Changes in a nanobody against a Bet v 1 domain-containing protein

An exposed tyrosine on a helix is the most distinctive residue of this site, offering a binder an aromatic face and a polar hydroxyl. It belongs to a Bet v 1 domain-containing protein from flowering plants, a family that includes the major birch pollen allergen. The binder is a single-domain antibody (nanobody). All structures, and all gains, losses and ties described here, are computed estimates, not measurements.

Target sequence: MALRVETEVELKSPPEKIYNLFKKEAYLIPAASPTNLQTVEVHEGDWETHGSVKLWKYTLEGNAETFKERIELDDENLKVTLVGLDGDVFKFYKSYKIIIHYVPKGEGTLAKVALEYEKLSEHVPDPIYKYLALVVTLTKDKDAHLAKA

Starting nanobody sequence: QVQLQESGGGLVQAGDSLRLSCAASGRTDGLENMGWFRQAPGKEREFVAGIQWSLGFTHYADFVKGRFTISRDNVKNTVYLQMNSLKPEDTAVYYCAATDDSDGSTYSTEYDYWGQGTQVTVSS

Folding the sequences together gives this model.
């Protein structure tokens, strides 16, 4: 069964600014959230192109994990989708993607954050809210980083 | 030690909207997740939507497809299910459920407290 978890996060940065950080300058994100995110590497394509593949190394509750994704960019709607290809989330899920939609709100942004996924097993507990919370934390840290720049 | 009381069910036509309410009472200070399940005659009880209390994370089954929205009123300890664009396939008894487990779960066995159910019937 396909499932979706979601939340909204208010950010101070204008939506194009925070979208472009993710689209063009993802190599800066580990510095914005060093406790949670250690590295990001381009495995196919480059830092800016729709369909590029990146490998993320991150920490969840003290455990080192990896996530390999293909990025889908929607410049018109300022929406980023990270389509999971490999990584620790696949211990629980047979499909997994992160979706962040940056919507204007005043001079800032309402970030609509969602995970769409399918479970490997209907009867095994999975930590989906922990993954959503991590993405929310990274989103807030990116916004705070832009405010200091 | 937690009581859940559903309300808002009824008979409606396809395309109509309905709002279900679930009021929680008793020892509610430990609850971390509340949600809605439904059961049609001859079918298994299935997850509809959930809300995580502290962070406000929401969780939806795919068949919802943006038609249903779960929300909470923290002052009233009440959870709502706004159901729009109702279809005959949505006809079921809708149950409110709650648990002190902070992880999102789509399994009925992970929920400790249950309401009595409220009937929603959608005619074509």
């Amino acid at each position: 069964m396909a499932l979706r978890v979601e939340t909204e996060v208010e950010l101070k940065s204008p939506p194009e600014k925070i979208y472009n950080l993710f689209k063009k300058e993802a190599y800066l994100i580990p510095a914005a959230s060093p406790t949670n995110l250690q590295t990001v590497e381009v495995h196919e394509g480059d830092w800016e192109t729709h369909g590029s593949v990146k490998l993320w190394k991150y920490t969840l509750e003290g455990n080192a994990e990896t996530f390999k994704e293909r990025i889908e960019l929607d410049d018109e709607n300022l929406k980023v989708t990270l389509v999971g290809l490999d990584g620790d989330v696949f211990k629980f899920y047979k499909s997994y993607k992160i979706i962040i939609h940056y919507v204007p709100k005043g001079e800032g942004t309402l970030a609509k954050v969602a995970l769409e996924y399918e479970k490997l097993s209907e009867h095994v507990p999975d930590p989906i809210y922990k993954y959503l919370a991590l993405v929310v934390t990274l989103t807030k840290d990116k916004d705070a980083h832009l405010a200091k720049a | 030690q937690v009581q859940l009381q559903e309300s808002g069910g009824g008979l409606v036509q396809a395309g109509d909207s309905l709002r279900l309410s679930c009021a929680a009472s008793g020892r509610t200070d430990g609850l971390e997740n509340m949600g809605w399940f439904r059961q049609a005659p001859g079918k298994e009880r299935e997850f509809v939507a959930g809300i995580q209390w502290s962070l406000g994370f929401t969780h939806y089954a795919d068949f919802v497809k943006g038609r249903f929205t779960i929300s909470r009123d923290n002052v009233k300890n009440t959870v709502y299910l706004q159901m729009n664009s109702l279809k005959p396939e949505d006809t079921a008894v809708y149950y409110c459920a709650a648990t002190d487990d902070s992880d999102g779960s789509t399994y009925s066995t992970e929920y400790d407290y249950w309401g009595q159910g409220t009937q929603v019937t959608v005619s074509s």

Residues are numbered sequentially along each chain, not by an antibody scheme. The tyrosine is target Tyr129. Around it lie the helix residues Leu132, Ala133 and Val136, the strand running from Leu3 to Glu8, and a loop from Glu122 to Asp126. In the starting nanobody, Gln52 and Phe57 of CDR2 rest against Tyr129, and Phe57 also reaches Thr7, Leu132 and Ala133. Binder residues 58 and 60 pair through their backbones with target Glu6 and Arg4. In CDR3, Thr106 lies against Leu3 and Tyr107 meets Glu122. Each trial below alters the best design so far, called the baseline.

Trial 1. The changes are p.Ile51Leu in CDR2 and p.Thr106Val in CDR3. Ile51 has no steady target contact, while Thr106 lies against target Leu3. The variant is a far poorer predicted binder, and the baseline stands. The prediction settles on no dependable arrangement, so no new contacts can be read. Both replacements are modest in size, and the known contacts do not explain so large a loss.

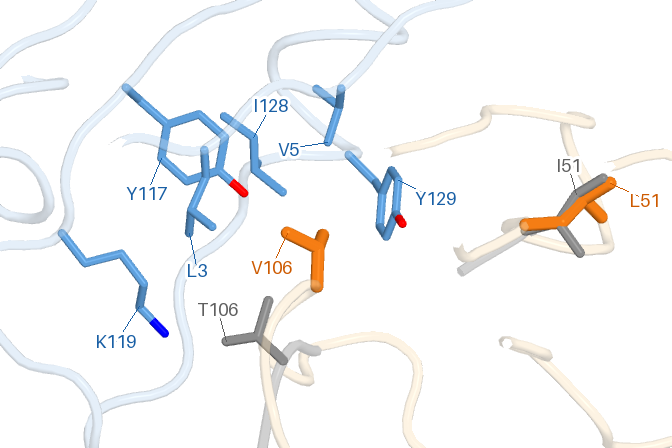
Close-up of p.Thr106Val and p.Ile51Leu near target Leu3, Val5, Tyr117, Lys119, Ile128 and Tyr129, with the old side chains gray, the new ones orange and the target's residues blue. The close-ups each come from a single predicted structure, whose polar contacts are dashed; the text follows the consensus of the predictions, so the two can differ.

Trial 2. The changes are p.Gly50Arg in CDR2 and p.Tyr107Arg in CDR3. Gly50 makes no steady contact; the Tyr107 side chain lies against target Glu122 and hydrogen-bonds to its backbone. With both arginines in place, the nanobody is a far poorer predicted binder and is not carried forward. Again no reliable placement emerges. One possible reason is that a long, charged side chain is hard to accommodate where glycine had none, but the two changes cannot be separated.

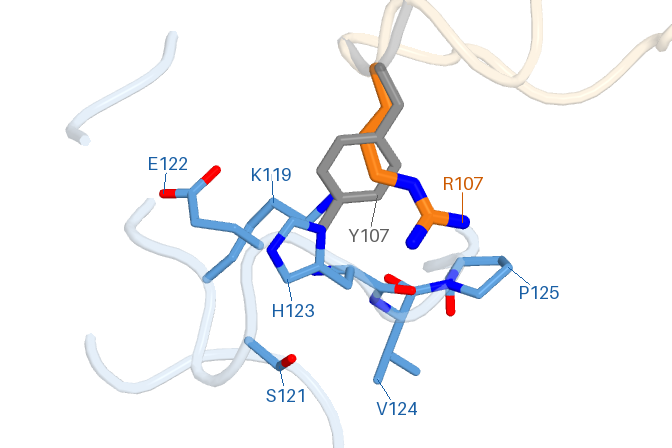
Close-up of p.Tyr107Arg, laid onto the earlier design's pose, near target Lys119, Ser121, Glu122, His123, Val124 and Pro125.

Trial 3. The changes are p.Gln52His in CDR2 and p.Tyr107Thr in CDR3. Gln52 rests against target Tyr129, and Tyr107 has the Glu122 contacts described above. The pair is a better predicted binder and becomes the baseline. His52 still lies against Tyr129, and the smaller Thr107 keeps a hydrogen bond to Glu122. An aromatic histidine may suit the tyrosine better than glutamine does, though the share of each change is unknown.

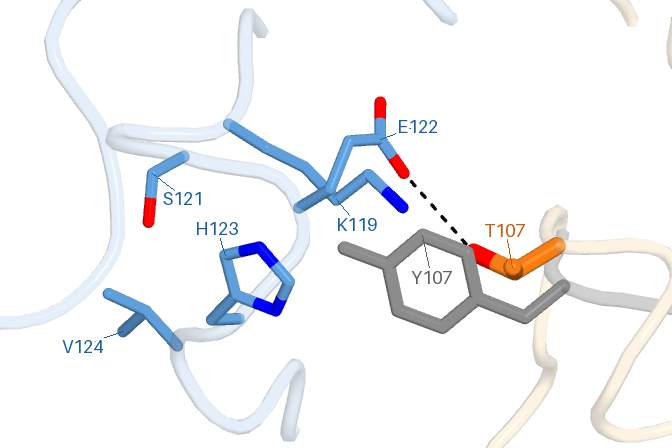
Close-up of p.Tyr107Thr near target Lys119, Ser121, Glu122, His123 and Val124.

Trial 4. The single change is p.Thr58Arg, in CDR2. Thr58 pairs backbone to backbone with target Glu6, and its side chain also hydrogen-bonds to the Glu6 backbone. The arginine variant is a better predicted binder and replaces the baseline. Arg58 keeps the backbone pairing, lies against Glu6 and forms a salt bridge with it. Opposite charges plausibly account for the gain, which here belongs to one change alone.

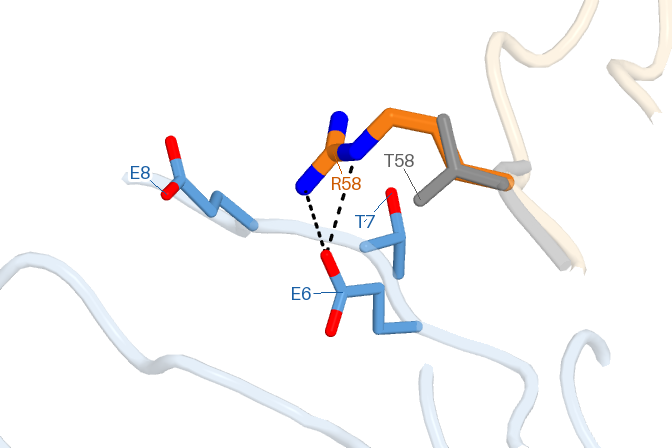
Close-up of p.Thr58Arg near target Glu6, Thr7 and Glu8.

Trial 5. The changes are p.Leu31Ile in CDR1 and p.Thr107Ile in CDR3. Leu31 has no steady target contact; the Thr107 side chain hydrogen-bonds to the backbone of target Glu122. Together they give a better predicted binder, which is the new baseline. Ile31 still has no steady contact, whereas Ile107 now lies against His123, Val124 and Pro125. A nonpolar side chain probably suits Val124 and Pro125, but the test does not isolate position 107.

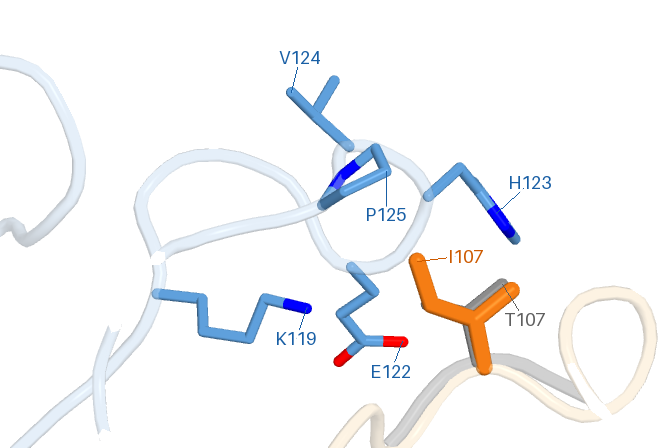
Close-up of p.Thr107Ile near target Lys119, Glu122, His123, Val124 and Pro125.

Trial 6. The changes are p.Asn33Tyr in CDR1 and p.Gly104Lys in CDR3. Asn33 grazes target Tyr129, and Gly104 is in slight contact with Ile128 and Tyr129. The result is an equivalent predicted binder, so the baseline is kept. Tyr33 lies against Tyr129 and hydrogen-bonds to it, Lys104 reaches Pro125, and His59 gains a hydrogen bond to Tyr129. The backbone hydrogen bond from Phe57 to Tyr129 disappears, which may offset these gains.

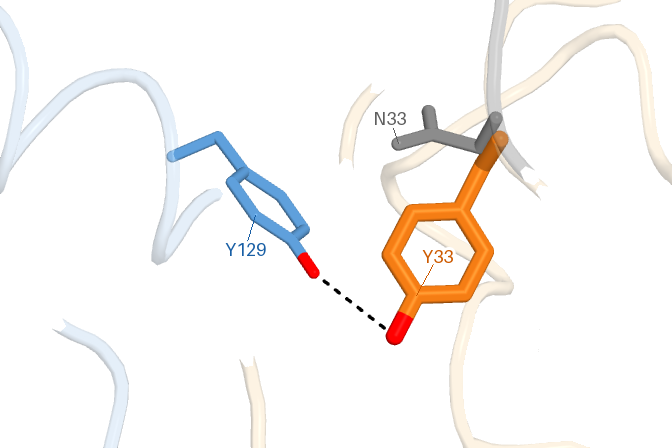
Close-up of p.Asn33Tyr near target Tyr129.

Trial 7. The changes are p.Asn33Phe in CDR1 and p.Ile107Thr in CDR3. Asn33 only grazes target Tyr129, while Ile107 covers His123, Val124 and Pro125. This version is a far poorer predicted binder, and the baseline remains. Phe33 lies against Tyr129, but Thr107 exchanges its nonpolar contacts for a side-chain hydrogen bond to the Glu122 backbone, and Thr106 loses its hydrogen bond to Lys119. The lost nonpolar contact is a likely contributor, although Phe33 may also matter.

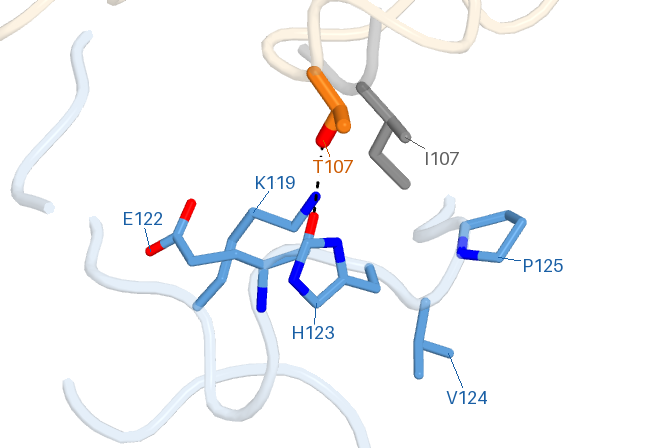
Close-up of p.Ile107Thr near target Lys119, Glu122, His123, Val124 and Pro125.

Trial 8. The changes are p.Phe57Ile in CDR2 and p.Asp103Gly in CDR3. Phe57 now touches target Thr7, Tyr129, Leu132, Ala133 and Val136, and its backbone hydrogen-bonds to Tyr129; Asp103 has slight contact with Asp126, Tyr129 and Lys130. The double variant is a far poorer predicted binder and is set aside. Ile57 reaches only Tyr129 and Leu132, and Gly103 only grazes Tyr129. Isoleucine is smaller than phenylalanine and has no ring, which may explain the reduced coverage.

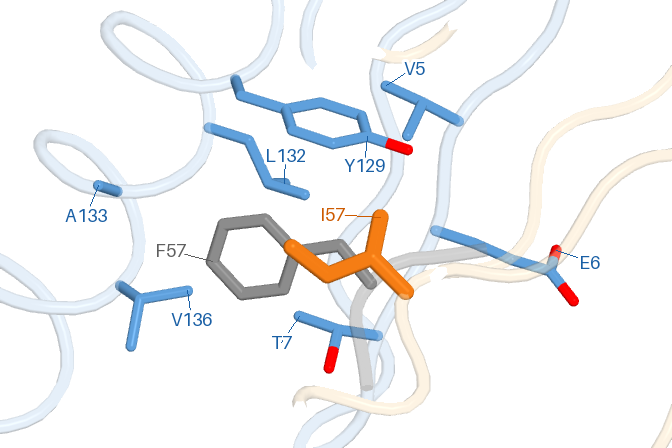
Close-up of p.Phe57Ile near target Val5, Glu6, Thr7, Tyr129, Leu132, Ala133 and Val136.

Trial 9. The changes are p.Phe57Leu in CDR2 and p.Gly104Leu in CDR3. Phe57 has the broad helix contacts just listed, and Gly104 slight ones with target Ile128 and Tyr129. As a predicted binder the variant is far poorer, and the baseline is unchanged. No trustworthy arrangement is found from which to read contacts. Loss of the aromatic ring at 57 may contribute, as may the added bulk at 104.

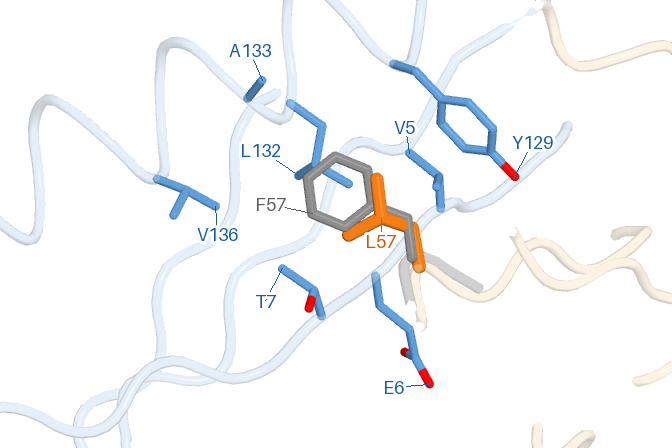
Close-up of p.Phe57Leu near target Val5, Glu6, Thr7, Tyr129, Leu132, Ala133 and Val136.

Trial 10. The changes are p.Arg58Thr in CDR2 and p.Ile107Leu in CDR3. Arg58 pairs with the Glu6 backbone and forms salt bridges with target Glu6 and Glu8; Ile107 covers His123, Val124 and Pro125. The combination is a far poorer predicted binder, so the baseline holds. Thr58 regains its side-chain hydrogen bond to the Glu6 backbone but has no charge, and Leu107 touches only His123. Losing the salt bridges probably matters, in keeping with the single change of trial 4.

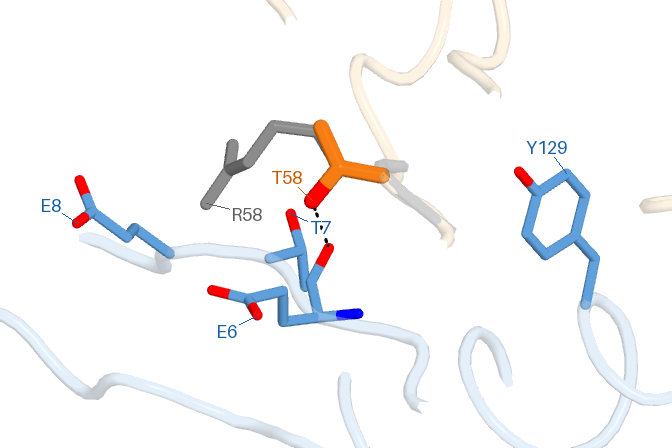
Close-up of p.Arg58Thr near target Glu6, Thr7, Glu8 and Tyr129.

Trial 11. The changes are p.His59Asn in CDR2 and p.Gly104Ile in CDR3. His59 lies against target Val5 and Tyr129 and hydrogen-bonds to Tyr117; Gly104 has its slight contacts with Ile128 and Tyr129. What results is a far poorer predicted binder, and it is not retained. Asn59 keeps Val5 and Tyr117 but loses Tyr129, which Ile104 now touches. Ile107 also loses His123 and Val124. Asparagine lacks histidine's aromatic ring, a possible part of the cause.

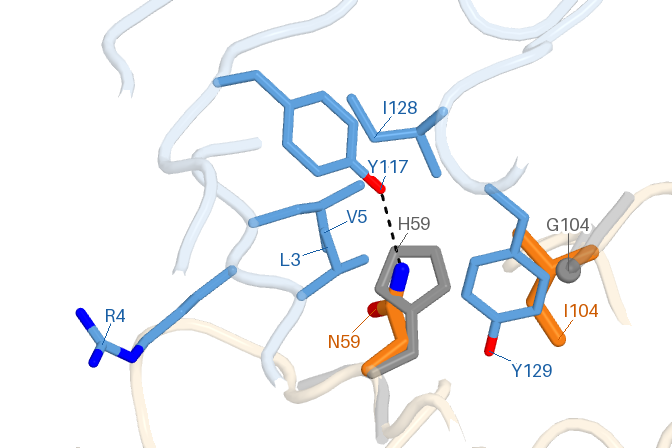
Close-up of p.His59Asn and p.Gly104Ile near target Leu3, Arg4, Val5, Tyr117, Ile128 and Tyr129.

Trial 12. The changes are p.Ile51Pro and p.Phe57Met, both in CDR2. Ile51 grazes target Tyr129, and Phe57 spans Thr7, Tyr129, Leu132, Ala133 and Val136. The variant proves a far poorer predicted binder, leaving the baseline in place. Met57 still meets Tyr129, Leu132 and Ala133, but the Phe57 backbone hydrogen bond to Tyr129 is gone, and His59 no longer touches Tyr129. Methionine is nonpolar but not aromatic, which may be part of the problem; proline's effect is not separable.

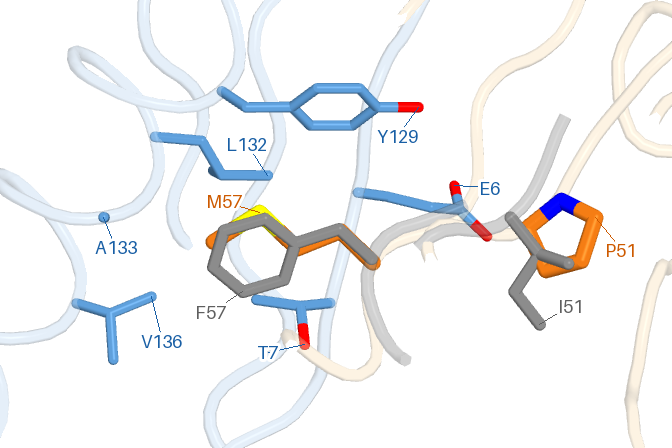
Close-up of p.Phe57Met and p.Ile51Pro near target Glu6, Thr7, Tyr129, Leu132, Ala133 and Val136.

Trial 13. The changes are p.Asp103Glu and p.Gly104Leu, neighbors in CDR3. Both original residues have only slight contacts, Asp103 with target Asp126, Tyr129 and Lys130, and Gly104 with Ile128 and Tyr129. Together the changes make a far poorer predicted binder, and the baseline persists. Glu103 gains a salt bridge with Lys130, and both new side chains lie against Tyr129. Yet His52 and His59 lose that tyrosine, perhaps because the larger side chains compete for it.

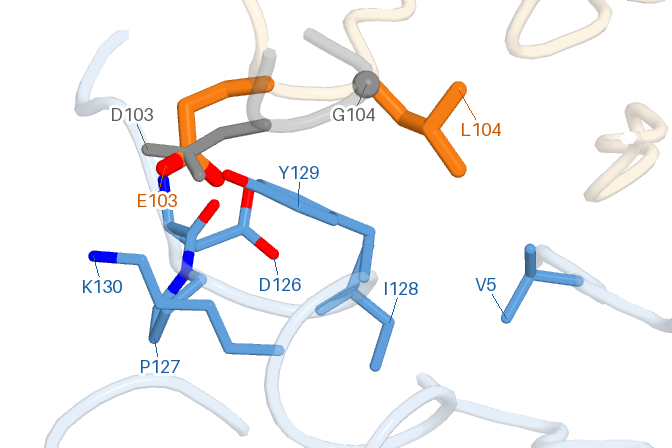
Close-up of p.Asp103Glu and p.Gly104Leu near target Val5, Asp126, Pro127, Ile128, Tyr129 and Lys130.

Trial 14. The changes are p.His52Arg in CDR2 and p.Ile107Tyr in CDR3. His52 lies against target Tyr129, and Ile107 against His123, Val124 and Pro125. Despite the contacts it gains, the variant is a far poorer predicted binder and is dropped. Arg52 still meets Tyr129, while Tyr107 hydrogen-bonds to Lys119 and to the backbones of Ser121, Glu122 and His123. It no longer touches Val124 or Pro125, so polar contacts may not make up for the nonpolar ones.

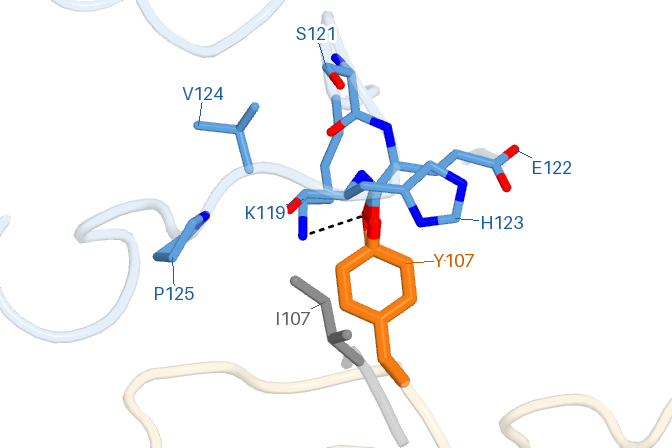
Close-up of p.Ile107Tyr near target Lys119, Ser121, Glu122, His123, Val124 and Pro125.

Trial 15. The changes are p.Arg58His in CDR2 and p.Ser102Tyr in CDR3. Arg58 holds target Glu6 and Glu8 through salt bridges, and Ser102 grazes Tyr129. The outcome is a far poorer predicted binder, with the baseline retained. His58 keeps the backbone pairing and lies against Glu6, but has no salt bridge. Tyr102 covers Tyr129 and Lys130, while Ile107 loses all three of its contacts. The missing charge pairing is a plausible factor, alongside the disturbance in CDR3.

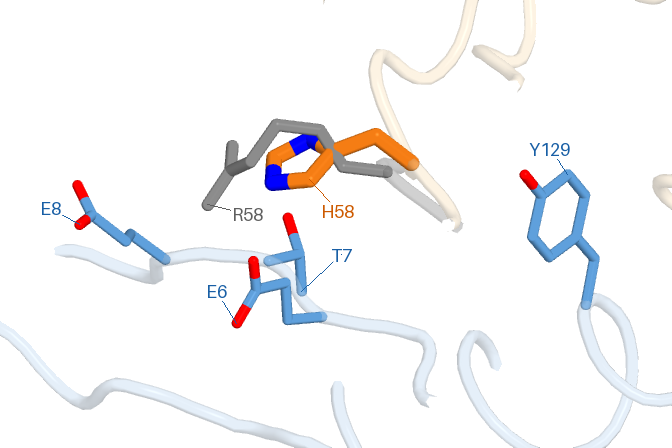
Close-up of p.Arg58His near target Glu6, Thr7, Glu8 and Tyr129.

Trial 16. The changes are p.Phe57Leu and p.His59Asp, both in CDR2. Phe57 covers the target helix around Tyr129, and His59 touches Val5 and Tyr129 and hydrogen-bonds to Tyr117. Combined, they yield a far poorer predicted binder, and the baseline is not replaced. The prediction gives no firm placement for either residue. Two aromatic rings are lost at once, and a negative charge is added, any of which could contribute.

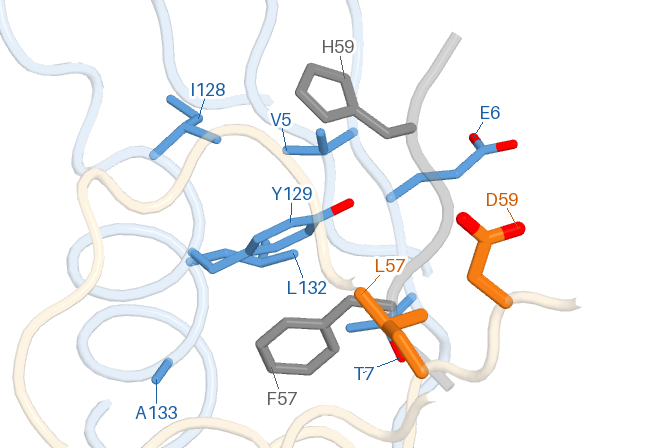
Close-up of p.Phe57Leu and p.His59Asp near target Val5, Glu6, Thr7, Ile128, Tyr129, Leu132 and Ala133.

The overall best is the design reached in trial 5, a far better predicted binder than the starting nanobody. It differs from the start by p.Leu31Ile, p.Gln52His, p.Thr58Arg and p.Tyr107Ile.

Final nanobody sequence: QVQLQESGGGLVQAGDSLRLSCAASGRTDGIENMGWFRQAPGKEREFVAGIHWSLGFRHYADFVKGRFTISRDNVKNTVYLQMNSLKPEDTAVYYCAATDDSDGSTISTEYDYWGQGTQVTVSS

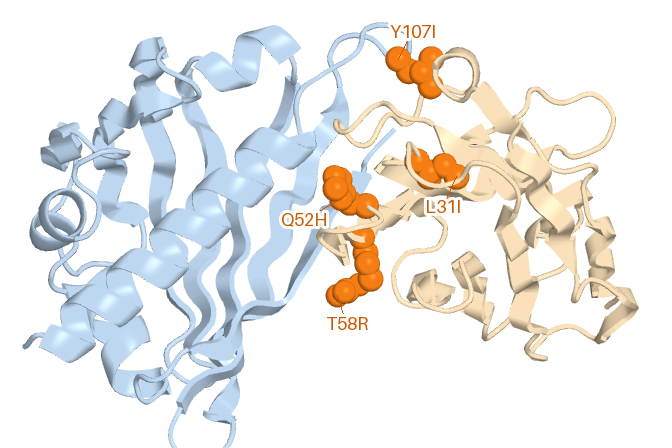
The whole final complex, with the target pale blue, the binder pale orange and the side chains that differ from the start shown as orange spheres.

What this target wants from a binder, as far as the predictions show, is an aromatic center with a charged contact on one side and a nonpolar one on the other. At binder position 57 they favor phenylalanine against Tyr129, Leu132, Ala133 and Val136; variants with isoleucine, leucine or methionine all fare far worse, though always alongside a second change. Histidine is favored at 52 and 59, both beside Tyr129, again without an isolated test.

The clearest lesson is at position 58, where arginine faces Glu6 and Glu8. Its gain over threonine comes from a single change, and the variants that remove it, to threonine or histidine, are far poorer, though each also carries another change. At 107, isoleucine against His123, Val124 and Pro125 is favored over threonine, leucine and tyrosine, with the same caution about paired changes. Keeping Thr106, which lies against Leu3 and hydrogen-bonds to Lys119, is also favored, on the evidence of one paired trial.

The predictions advise against putting leucine or isoleucine at 104, where lysine is tolerated in one combination, and against altering 103. More contacts alone are a poor guide: several variants gain contacts with Tyr129 or the 122–125 loop yet are far poorer predicted binders.